Biochemist: The target is creatinine amidohydrolase, with this sequence: MSGMRPWILSEVNFGYVKEHQYEVAVLPLGATEPHNLHLPYGTDMYEGTAIGERICEVAHKQGAKVLLLPTMPYGTETNMNQFPLAMNVNPSTLFLLVTDLVQSLVESGIRKVVLLNSHGGNEFKPLLRELYGKTEAHLFLCNWFRVLSSDDYFQIFEHMDDHAGEMETSLIMACQGHLVDKKEDGTLNADQGAQRPMRFEALQEGWVGITRPWHLLTTNSGSGYPHASTAEKGEQLLEKLTERLAKFLVELSAAEIDASFPFEAG

The starting minibinder is: TLEEILELLDADVLEGASALHRFLNNPEGDSDAMLAKKEEVKKKYQVAFNDYMENAEGDGGPAARASFRRANKALVRELMQ

Structural biologist: Every structure and binding outcome here is computed, not measured.

Biochemist: What does methionine in place of the binder's His21, on helix 2, do?

Structural biologist: It is predicted to strengthen binding and becomes the reference. Histidine hydrogen-bonded to the target's Asp151 and lay against Ser150 and Phe154. Methionine gives up that bond but rests against all of them, so a flexible, nonpolar chain may fit better.

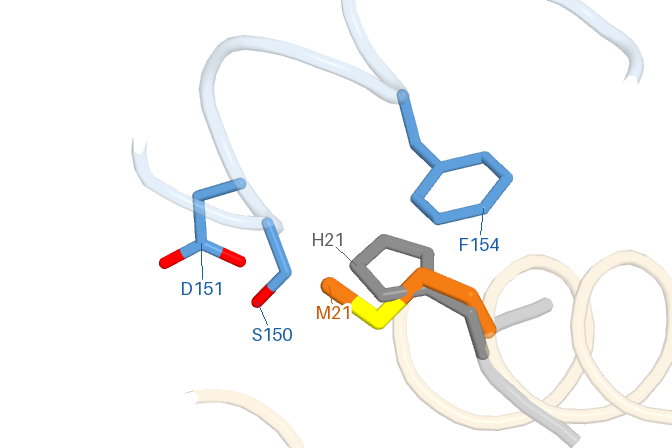
Methionine (orange) in place of His21 (gray), with target residues Ser150, Asp151 and Phe154 (blue). In every panel, a dashed line is a polar contact in that particular model; the text counts only contacts that most of the models share.

Biochemist: And tryptophan in place of Met21, with serine in place of Arg65 on helix 4?

Structural biologist: That candidate underperforms in silico. Tryptophan keeps methionine's partners, while serine loses arginine's salt bridge to the target's Asp162. That loss is a plausible cause, but the mutations' effects cannot be separated.

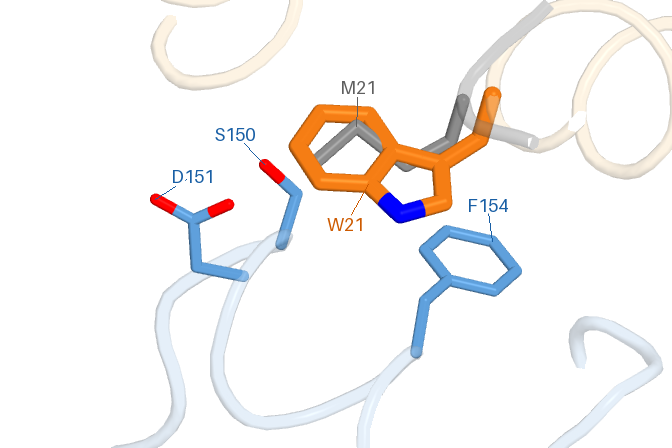
Tryptophan in place of Met21, near target residues Ser150, Asp151 and Phe154.

Biochemist: What about arginine in place of Met21?

Structural biologist: It ranks worse, despite a salt bridge to the target's Asp151 and a hydrogen bond to Ser150. Perhaps these do not repay the cost of pulling a charge out of water beside the target's Phe154.

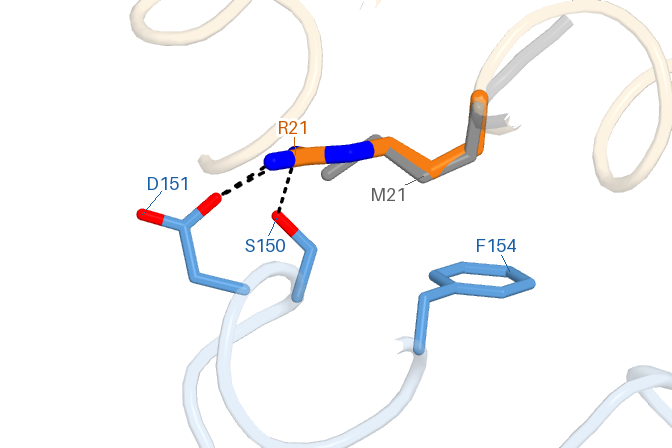
Arginine in place of Met21, beside the target's Ser150, Asp151 and Phe154.

Biochemist: On helix 3, how does isoleucine in place of Phe49 fare?

Structural biologist: It is predicted to weaken binding sharply, and no reliable bound arrangement emerges. Phenylalanine spanned the target's Ser149, Ser150, Tyr153, Phe154 and Met160, a patch that a shorter, branched chain probably cannot cover.

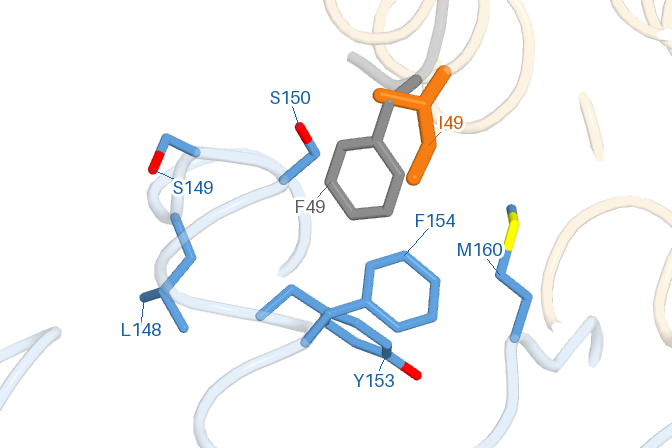
Isoleucine in place of Phe49, with target residues including Tyr153, Phe154 and Met160.

Biochemist: Suppose we take tyrosine in place of Glu15 on helix 2, and histidine in place of Tyr52 on helix 3?

Structural biologist: The pair is predicted to destabilize the complex. Histidine preserves the contacts with the target's Met160 and Asp162. Tyr15 still touches the target's Tyr225 but lacks glutamate's hydrogen bond to His159. Either mutation could be responsible.

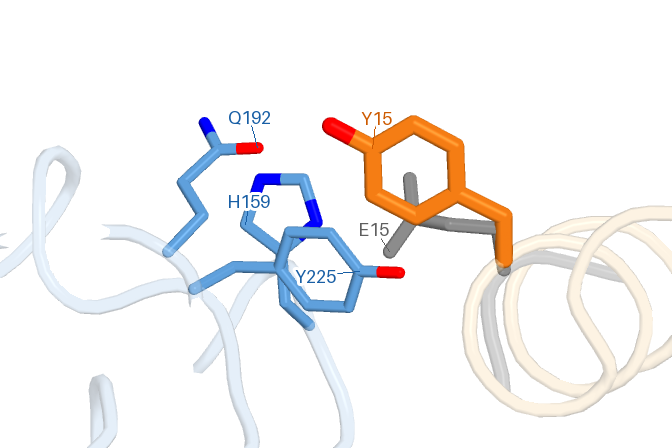
Tyrosine in place of Glu15, near the target's His159, Gln192 and Tyr225.

Biochemist: Does glutamate in place of Gln46, on helix 3, matter?

Structural biologist: The ranking barely moves, so glutamine stays. Glutamate keeps the contact with the target's Ser149 and adds hydrogen bonds to Ser150's side chain and backbone, without evident benefit.

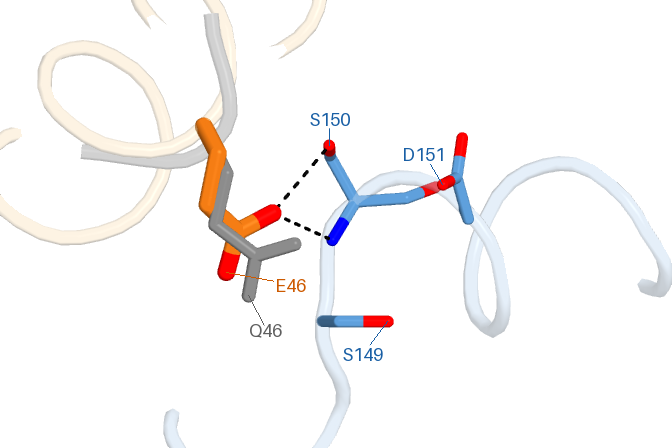
Glutamate in place of Gln46, beside target residues Ser149, Ser150 and Asp151.

Biochemist: How about glutamine in place of Glu15, plus threonine in place of Asp59 in the loop after helix 3?

Structural biologist: This candidate underperforms the reference in silico. Glutamine retains glutamate's contacts, whereas threonine trades aspartate's hydrogen bond to the target's Thr211 for packing against Ile210. That trade may be costly, though removing the charge at position 15 could matter too.

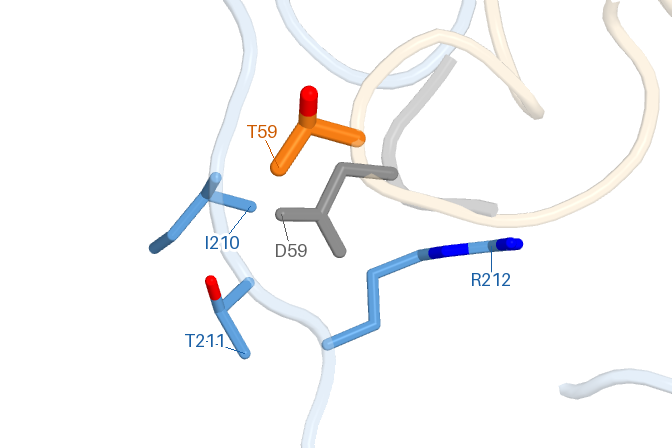
Threonine in place of Asp59, with the target's Ile210, Thr211 and Arg212.

Biochemist: And tryptophan in place of Phe49?

Structural biologist: It is predicted to stabilize the complex, making it the new reference. Tryptophan covers the same patch and adds a hydrogen bond to the backbone of the target's Leu148, presumably through its ring NH, which phenylalanine lacks. Elsewhere, the binder's Arg70 gains a salt bridge to the target's Glu205.

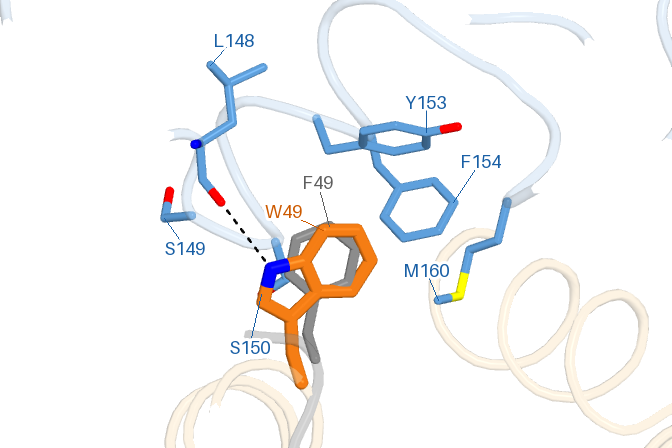
Tryptophan in place of Phe49, among target residues including Leu148, Tyr153, Phe154 and Met160.

Biochemist: What happens with glycine in place of the binder's loop residue Glu57?

Structural biologist: It ranks about level and is not adopted. Glutamate leaned on the target's Gly120, while glycine only grazes Gly120 and Glu123, suggesting the side chain contributes little.

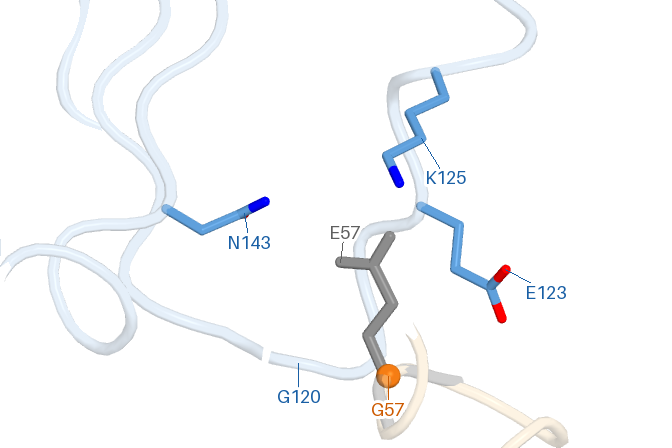
Glycine in place of Glu57, near the target's Gly120, Glu123, Lys125 and Asn143.

Biochemist: What about lysine in place of Leu6, on helix 1?

Structural biologist: Predicted binding is essentially unchanged, and leucine stays. Neither residue makes lasting contact with the target.

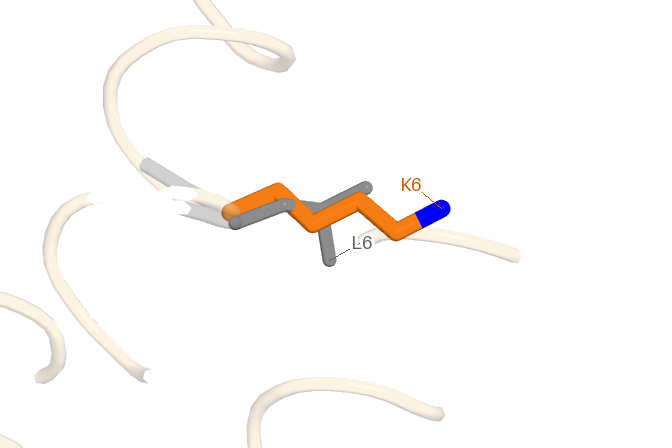
Lysine in place of Leu6, with no target residue close enough to draw.

Biochemist: On helix 2, what does isoleucine in place of Ser18 do?

Structural biologist: It ranks far worse. Serine touched the target's Phe154 and hydrogen-bonded to the Met160 backbone. Isoleucine presses against both and His159, but cannot make that bond, and the binder's Glu15 loses its hold on His159. The site seems to need something small and polar.

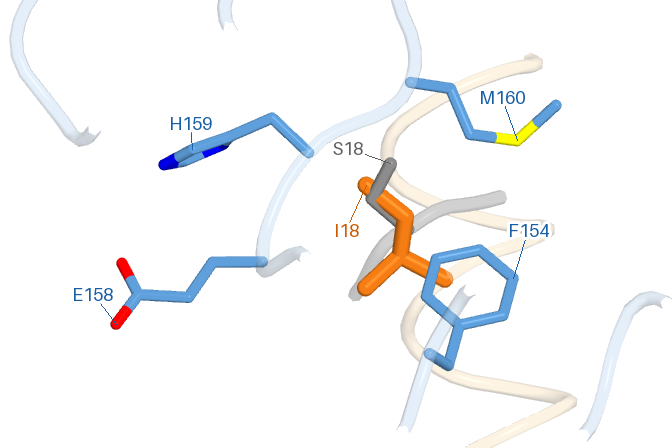
Isoleucine in place of Ser18, with target residues Phe154, Glu158, His159 and Met160.

Biochemist: And tyrosine in place of Phe68, on helix 4?

Structural biologist: It performs about equally in silico, so phenylalanine remains. Either ring rests on the target's Met160, and the hydroxyl finds no partner on the target.

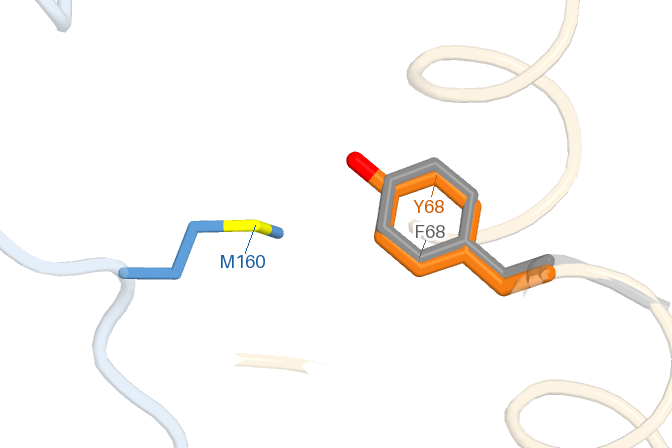
Tyrosine in place of Phe68, beside the target's Met160.

Biochemist: How does threonine in place of Trp49 fare?

Structural biologist: It is predicted to destabilize the complex severely, leaving no trustworthy placement of the binder. Like isoleucine, threonine is probably too small to replace a ring across the target's Tyr153, Phe154 and Met160.

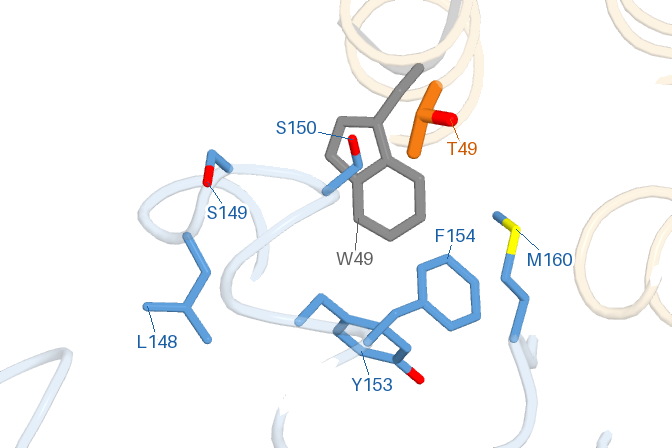
Threonine in place of Trp49, with target residues including Leu148, Tyr153, Phe154 and Met160.

Biochemist: What about aspartate in place of Gln46, together with glycine in place of Glu57?

Structural biologist: This candidate outperforms the reference in silico and replaces it. Aspartate keeps the hydrogen bonds to the target's Ser150 that glutamine makes in the Trp49 design, but drops the Ser149 contact. Glycine again just brushes Gly120 and Glu123. Since glycine alone changed little, aspartate or the combination probably accounts for the gain, though the contacts do not show why.

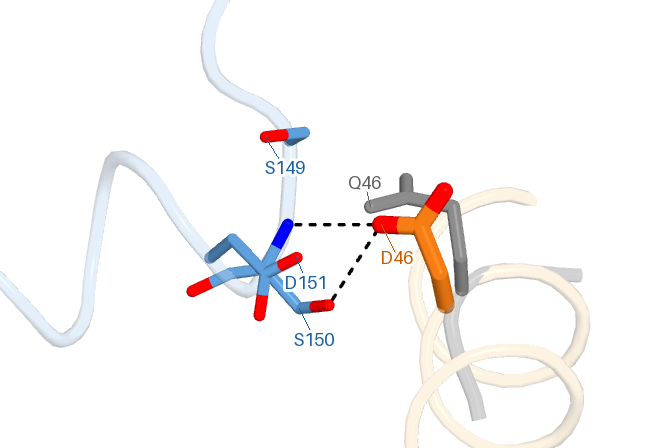
Aspartate in place of Gln46, near the target's Ser149, Ser150 and Asp151.

Biochemist: Which design is best overall?

Structural biologist: That one, carrying Met21, Asp46, Trp49 and Gly57. It ranks far better than the start, and its interface is predicted with confidence. Its sequence is: TLEEILELLDADVLEGASALMRFLNNPEGDSDAMLAKKEEVKKKYDVAWNDYMENAGGDGGPAARASFRRANKALVRELMQ

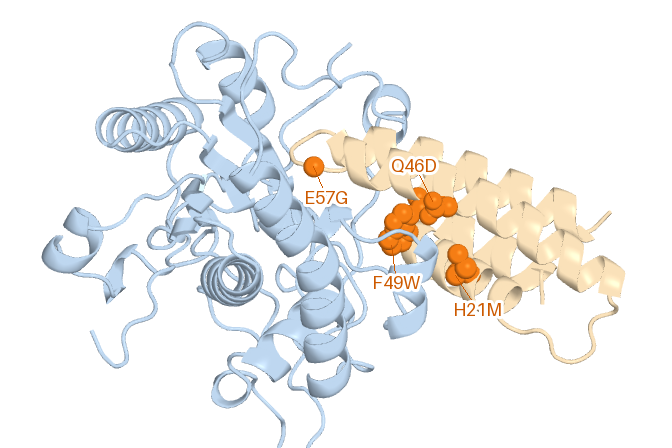
The final complex, with the target pale blue, the binder pale orange and side chains that differ from the start as orange spheres.

Biochemist: So what does this target want from a binder?

Structural biologist: The predictions favor a large aromatic at binder position 49, preferably tryptophan, covering the target's Tyr153, Phe154 and Met160 and hydrogen-bonding to the Leu148 backbone. Beside the target's Phe154, they favor a flexible, nonpolar methionine at 21 and a small, polar serine at 18. Aspartate at 46, bonded to the target's Ser150, does well alongside glycine at 57.

With less certainty, since they changed only in paired mutations, the binder's Glu15, Tyr52, Asp59 and Arg65 look worth keeping, facing the target's His159, Met160, Thr211 and Asp162 respectively. Positions 6, 57 and 68 tolerate the substitutions tried. The predictions argue against small, branched side chains at 49, hydrophobic bulk at 18 and arginine at 21.